Substitutions in a nanobody designed against a Nocardioides HPt domain-containing protein

The target was an HPt domain-containing protein from Nocardioides.

Target sequence: MQLPPTPAIAGLDVERLDELRDLDPGNTTYLDRALANFVRNSLEAPAKFREIIADGDAAQLRASAHRLLGSALNLGTVVAVEPLRALEAHADSGTTAGAELLVPAADGALRRGRAQLALYQATYQAMGVDPAHSA

Starting nanobody, numbered sequentially: QVQLVESGGGLVQAGGSLRLSCAASGFTGIPVFMTWYRQAPGKEREWVAAINLLGGSTHYADSVKGRFTISRDNAKNTVYLQMNSLKPEDTAVYYCNVDAIDRDLIVYEYWGQGTQVTVSA

Predicted starting complex, target first:
């Protein structure tokens, strides 16, 4: 079944998400899994960043921010991109000193992204109940 | 006014069970995501379980997976956390956290006041 384009949701690249949704029509397993992974990883991330920063491990901070940034880009979570790049760039300078000041913005953006993705997921889950199927 | 009221906390022996409730009211936006957090004395607040309030998808921290179950009753605007096989390390104040989206797609965060769970050895 071909689903209609999702209406714009500020902070999300819904065209990217629709591409992921439509990769295997009628089967959203890949997208459901990617969303679940992002929810879990983004919920863990603020505490994990603070622990890494307190440990002074710039390489680990960079790797953790980079991984989550990749997930956000894959899912079109535009709101999280700039704060995660800021953490990554700070860590690239070779220090974690001062990076704790960047964590609140990343946390807030990840929270907004999770809420926006929850709204998106509901749109295709509602559409998965085909009117012809529910009759 | 938005209100989140947690209940169901208490004292229980290790291996026991409790069910927490988070009753929500007063939203002008749409609640879309709810997370249970917990905080033990001297520790940072950590997430425990989360649910997409629109679609019902659930998520669990590794430390509680298989023991805790998050669920919802949208008719009552209430989210539950069924906690089984409780361990002393589950002792904490448990907080309800809700994200809601308004018409302008602005996300608002709300917290309850917390409910104490104490698991004795």
């Amino acid at each position: 079944m071909q689903l209609p384009p999702t209406p714009a949701i500020a902070g999300l690249d819904v065209e990217r998400l629709d591409e992921l949704r439509d990769l295997d029509p009628g089967n959203t397993t890949y997208l459901d899994r990617a969303l679940a992974n992002f929810v879990r990883n983004s919920l863990e991330a603020p505490a994990k960043f603070r622990e890494i920063i307190a440990d002074g491990d710039a390489a680990q901070l960079r790797a953790s921010a980079h991984r989550l940034l990749g997930s956000a880009l894959n899912l079109g979570t535009v709101v999280a991109v700039e704060p995660l790049r800021a953490l990554e760039a700070h860590a690239d300078s070779g220090t974690t000193a001062g990076a704790e000041l960047l964590v609140p913005a990343a946390d807030g953006a990840l929270r907004r992204g999770r809420a926006q993705l929850a709204l998106y997921q509901a749109t295709y889950q509602a559409m998965g109940v085909d009117p012809a199927h529910s009759a | 006014q938005v209100q989140l009221v947690e209940s169901g906390g208490g004292l229980v022996q290790a291996g026991g069970s409790l069910r927490l409730s988070c009753a929500a009211s007063g939203f002008t936006g749409i609640p879309v995501f709810m997370t249970w957090y917990r905080q033990a004395p001297g520790k940072e607040r950590e997430w425990v379980a989360a649910i997409n309030l629109l679609g019902g998808s659930t998520h669990y921290a590794d430390s509680v997976k298989g023991r805790f179950t998050i669920s919802r009753d949208n008719a009552k605007n209430t989210v539950y956390l069924q906690m089984n096989s409780l361990k002393p390390e589950d002792t904490a104040v448990y907080y309800c956290n809700v994200d809601a989206i308004d018409r302008d797609l602005i996300v608002y965060e709300y917290w309850g006041q917390g409910t104490q769970v104490t698991v004795s050895a």

All structures and binding outcomes described here were computed predictions, not measurements.

The first variant, D99N/L105F, altered the binder's CDR3, where D99 formed a salt bridge with target R111 and L105 rested against target I9 and A10. The model indicated that the pair greatly weakened the interface. The variant could not be placed reliably on the target. The lost charge or the bulkier ring may have been responsible, but their effects were not separated.

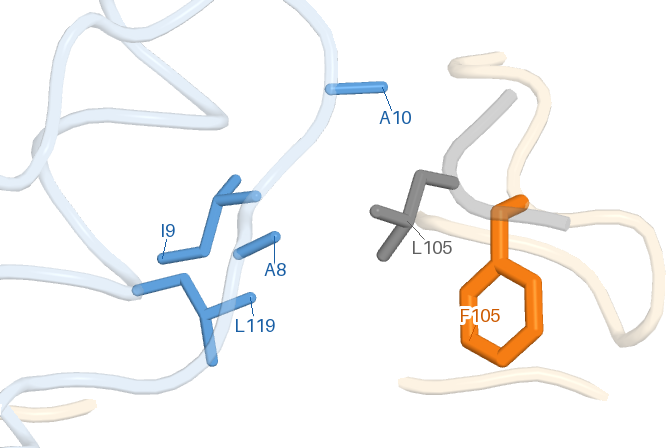
L105F overlaid on the earlier design's pose near target A8, I9, A10 and L119, with the old side chain gray, the new one orange and target residues blue. In every panel, a dashed line is a polar contact in that particular model; the text counts only contacts that most of the models share.

N52I replaced a CDR2 asparagine that lay against target A118 and hydrogen-bonded to its backbone and to target Q121. The prediction was a far worse binder than the starting design. Isoleucine still touched A118, but its side chain could not form hydrogen bonds, which probably explained the loss. Binder D62 also came close to the similarly charged target E44.

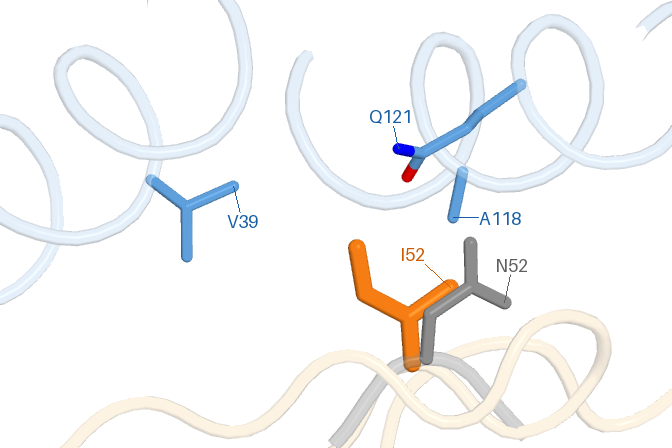
N52I with target V39, A118 and Q121.

S57R/V107L changed a CDR2 serine that grazed target Q121 and Q125 and a CDR3 valine that sat against target R112 and A115. With both substitutions, the nanobody was expected to bind far worse. R57 formed a salt bridge with target D32, L107 contacted target R111 and R112 but not A115, and binder D99 lost its packing against R111. The longer leucine may have disturbed the CDR3 fit, although the arginine could also have contributed.

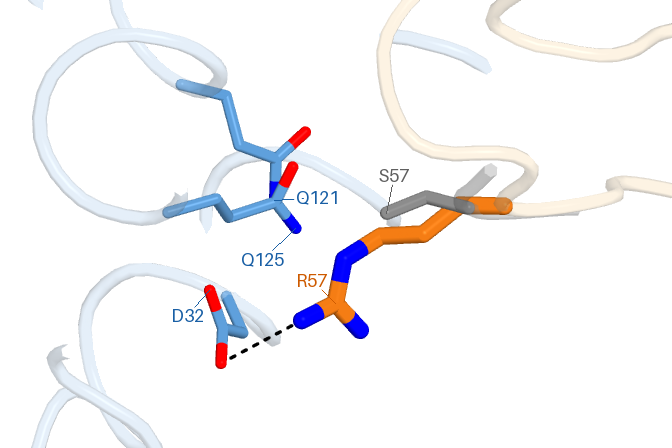
S57R with target D32, Q121 and Q125.

F33D put aspartate in place of a CDR1 phenylalanine that packed against target V39 and R114. It made predicted binding much weaker. No dependable model of the complex emerged. A short, charged side chain probably could not replace the ring's broad nonpolar contact, even with an arginine nearby.

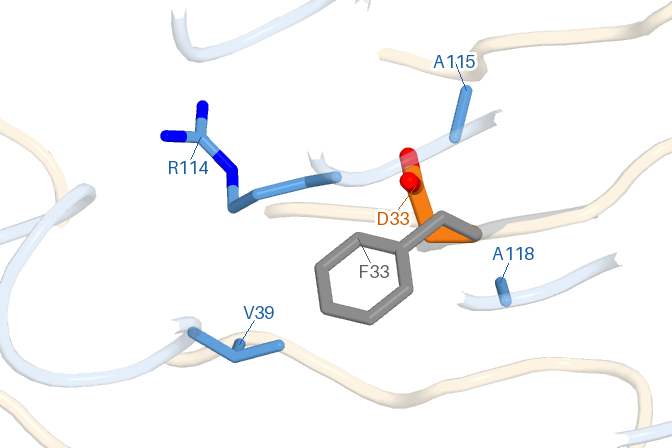
F33D with target V39, R114, A115 and A118.

N97Y exchanged a CDR3 asparagine that hydrogen-bonded to target R111. Computed binding was about unchanged relative to the starting design, which remained the best design so far. Tyrosine lay against R111, while binder D99 and E109 both lost their salt bridges to that residue. The new packing may have offset the lost polar interactions.

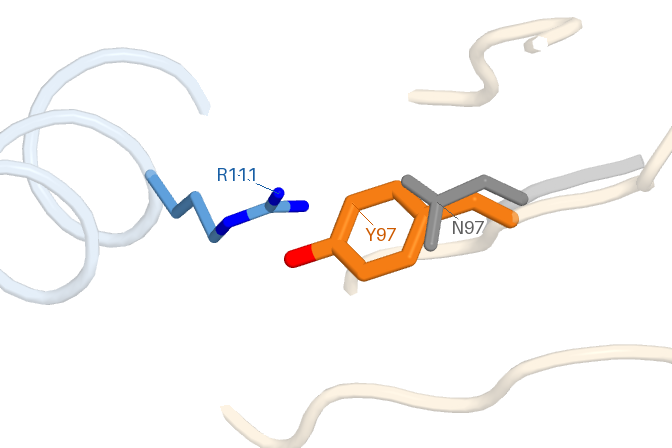
N97Y with target R111.

F33S/S57A removed the binder's ring from target V39 and R114 and shortened the serine near target Q121 and Q125. According to the model, this severely weakened the interface. S33 made no persistent contact with the target, and A57 only brushed Q121. Loss of the ring seemed the likelier cause in light of F33D, although neither substitution was tested alone.

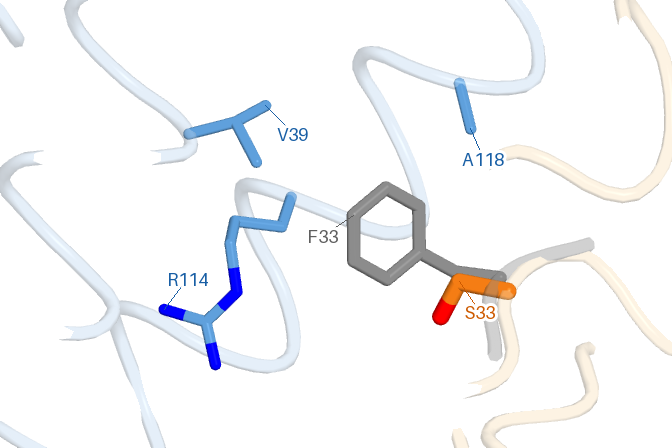
F33S with target V39, R114 and A118.

A50E introduced glutamate at a CDR2 alanine that lightly touched target L43. The result was predicted to be a much poorer binder. Its position on the target was uncertain, so new contacts could not be assigned. Possibly the space beside the nonpolar L43 could not accommodate a longer side chain whose charge favored contact with water.

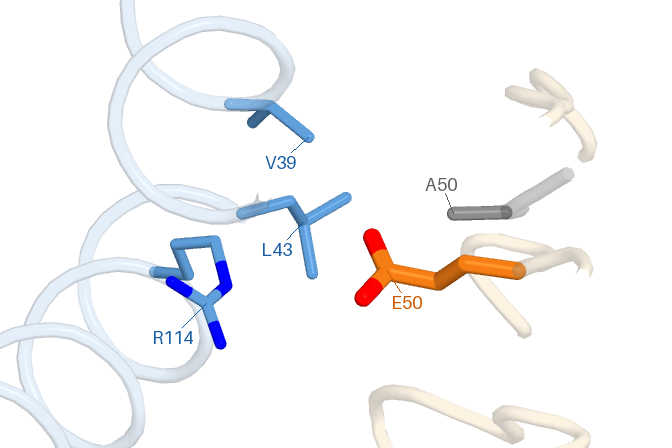
A50E with target V39, L43 and R114.

G55S added a small polar side chain to a CDR2 glycine in marginal contact with target Q125. With this substitution, the nanobody was expected to bind better. Serine settled against target Q121 and hydrogen-bonded to it, probably reinforcing the polar contact already made there by binder N52. This variant became the best design so far.

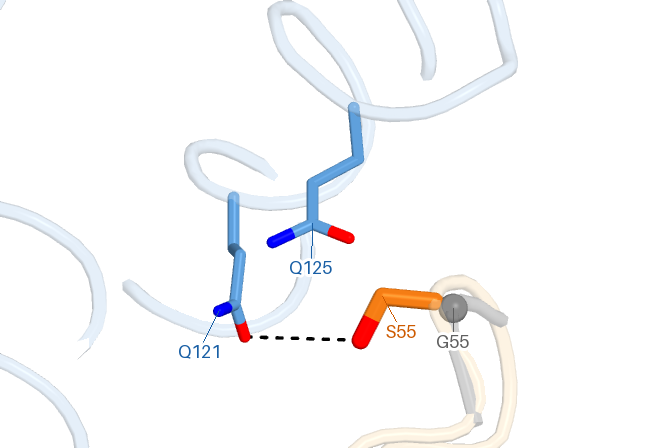
G55S with target Q121 and Q125.

L54I, made on the G55S background, changed the neighboring CDR2 leucine, which contacted target L119 and A122. It made modelled binding far weaker. Isoleucine retained A122 but lost L119, while binder N52 lost its packing and backbone hydrogen bond with target A118, and binder W47 parted from target R40. Because the two side chains are the same size, branching closer to the backbone was the likely problem, perhaps shifting how the loop sat on the helix.

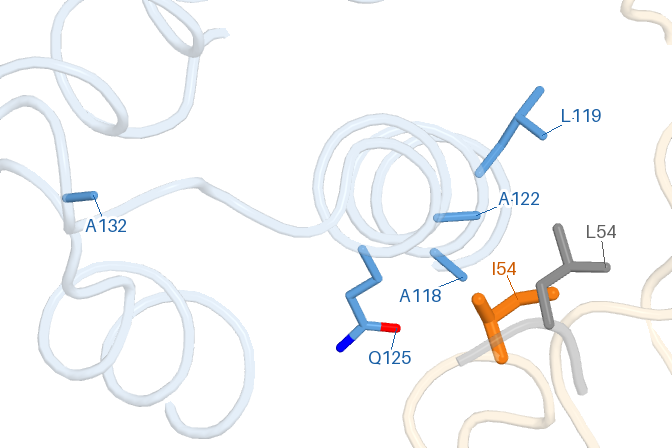
L54I with target A118, L119, A122, Q125 and A132.

I106G removed a CDR3 side chain that had no consistent contact with the target. Predicted binding improved relative to the best design so far, and the substitution was carried forward with G55S. Glycine itself only grazed target A10. Elsewhere, binder F33 gained contact with target A118, binder I101 reached target Q116, and binder R103 hydrogen-bonded to the backbone of target P7. In exchange, binder E44 lost its salt bridge to target R50, binder W47 its contact with target R40, and binder N52 its hydrogen bond to A118. Glycine permits backbone conformations that isoleucine disfavors, so it may have let the loop settle more comfortably.

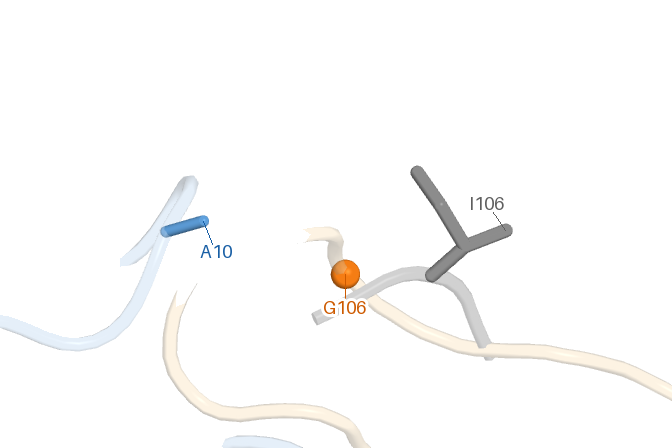
I106G with target A10.

F33D was then made in the G55S/I106G design, where the phenylalanine touched target V39, R114 and A118. The model again reported a greatly weakened interface. It found no reliable binding arrangement, suggesting that the retained substitutions had not relieved the need for a large nonpolar side chain here.

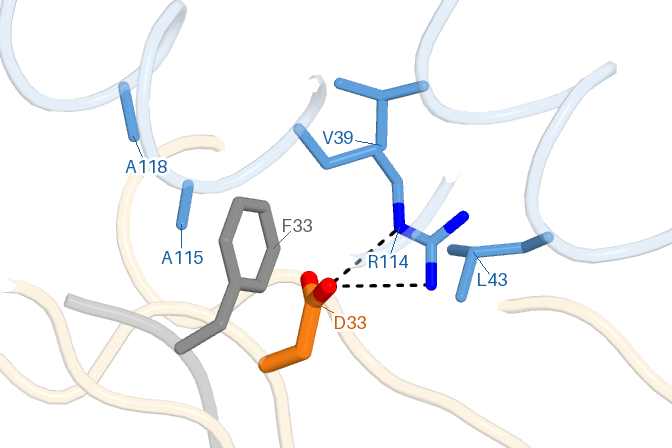
F33D with target V39, L43, R114, A115 and A118.

F33R placed a long, positively charged side chain at the same binder position, beside target V39, R114 and A118. The predicted outcome was a far worse binder. This complex could not be modelled with confidence either. Repulsion from R114 may have contributed, but the poor results with both charges pointed more simply to loss of the hydrophobic ring.

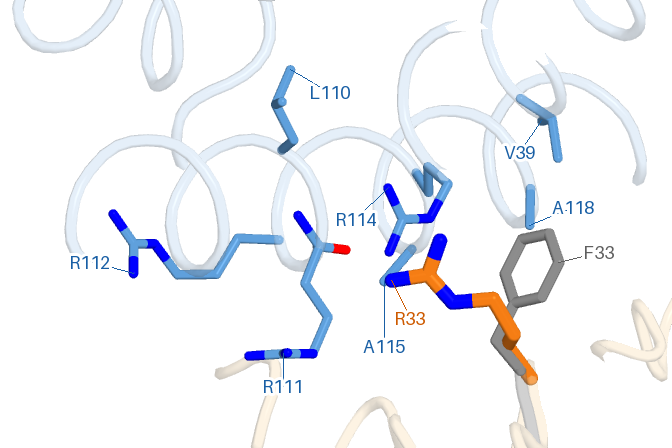
F33R overlaid on the earlier design's pose, with target residues including V39, R111, R114 and A118.

F33M/G106L combined methionine in place of that ring, on target V39, R114 and A118, with leucine at the CDR3 glycine near target A10. With these substitutions, the nanobody was expected to bind worse. M33 kept only A118, and L106 had no lasting contact. The contacts that binder I101 and R103 had gained with I106G disappeared, and those lost by binder E44, W47 and N52 returned. The decline was milder than in the other F33 variants, consistent with methionine being nonpolar, but it could not be divided between the lost ring and the lost glycine.

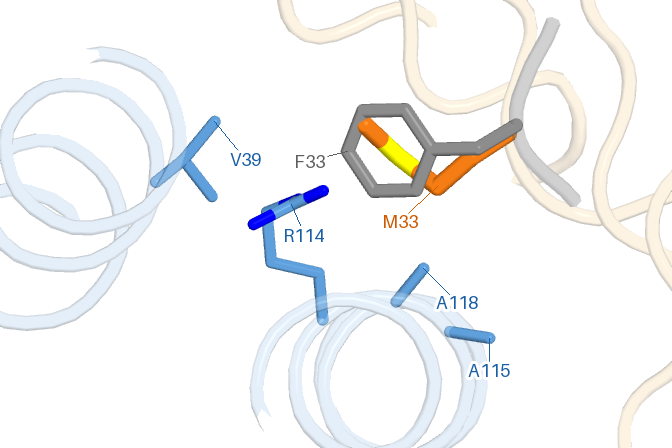
F33M with target V39, R114, A115 and A118.

M34A/L105G trimmed a CDR1 methionine and a CDR3 leucine, neither of which consistently touched the target in the G55S/I106G design. The pair made predicted binding stronger, and both were retained. A34 remained out of contact, and G105 only skimmed target A10. Binder E44 regained its salt bridge with target R50, binder W47 its contact with target R40, and binder N52 its hydrogen bond to the target A118 backbone. Binder D62 no longer lay close to the like charge of target E44, although binder F33 and I101 lost contact with target A118 and Q116, respectively. The benefit was probably indirect, through a more flexible CDR3 or altered packing beneath CDR1, and could not be credited to either substitution alone.

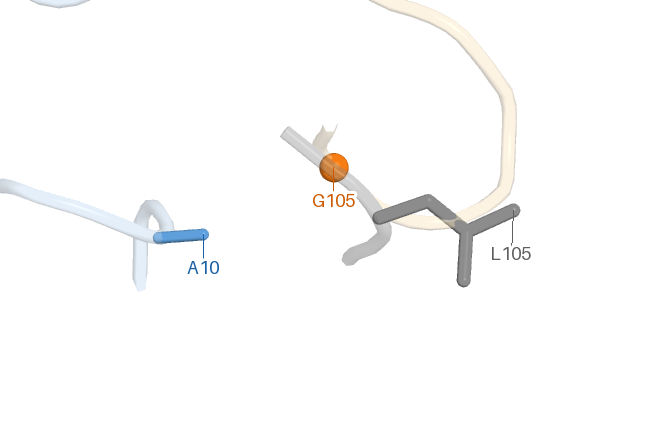
L105G with target A10.

N97V replaced the CDR3 asparagine that hydrogen-bonded to target R111. Computed binding was essentially unchanged relative to the best design so far, and the substitution was not kept. Valine made only glancing contact with R111. Together with N97Y, this suggested that the hydrogen bond was dispensable.

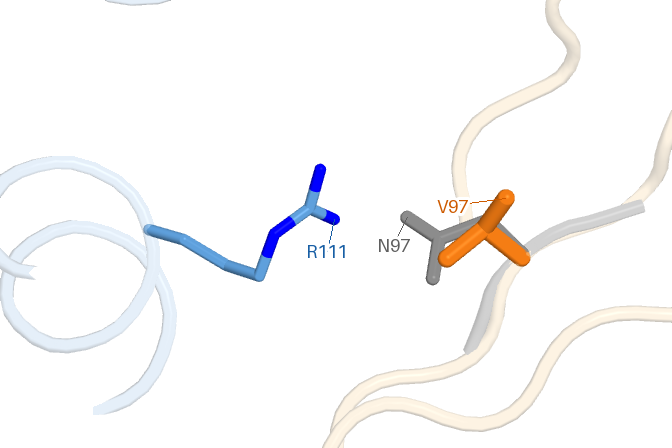
N97V with target R111.

The best design overall was M34A/G55S/L105G/I106G, which had a confidently modelled interface and was predicted to bind far better than the starting nanobody.

Final sequence: QVQLVESGGGLVQAGGSLRLSCAASGFTGIPVFATWYRQAPGKEREWVAAINLLSGSTHYADSVKGRFTISRDNAKNTVYLQMNSLKPEDTAVYYCNVDAIDRDGGVYEYWGQGTQVTVSA

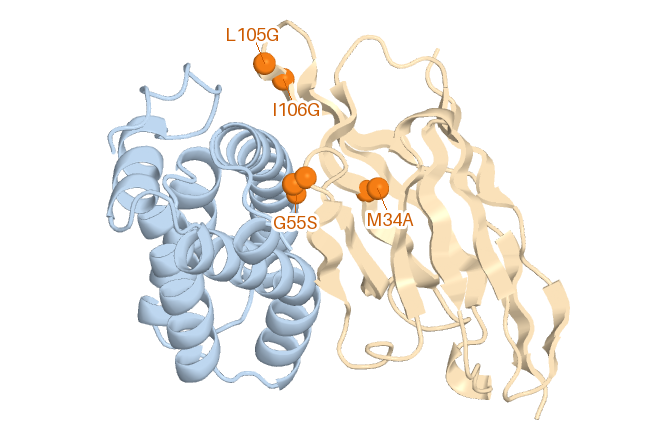
The final complex, with the target pale blue, the binder pale orange and side chains that differ from the start shown as orange spheres.

Overall, the predictions favored a binder that laid well-fitting nonpolar side chains across the target's helices. These included F33 on target V39 and R114, L54 on target L119 and A122, and V32, I101 and V107 around target A115. Binder W47 and H59, which were never varied, covered the helix carrying target A36, V39 and L43. Near target Q121, the predictions favored small hydrogen-bonding side chains, namely N52 and S55, joined in the final design by S57. Target R111 was met by binder Y37, N97 and the acidic D99 and E109, and target R50 by binder E44, although no individual salt bridge was shown to be essential and position 97 tolerated tyrosine or valine. Glycine was favored at binder position 106 and, in combination with A34, at 105. The predictions argued against replacing F33, especially with a charged or small polar residue, and against glutamate at binder position 50 or isoleucine at 52 or 54.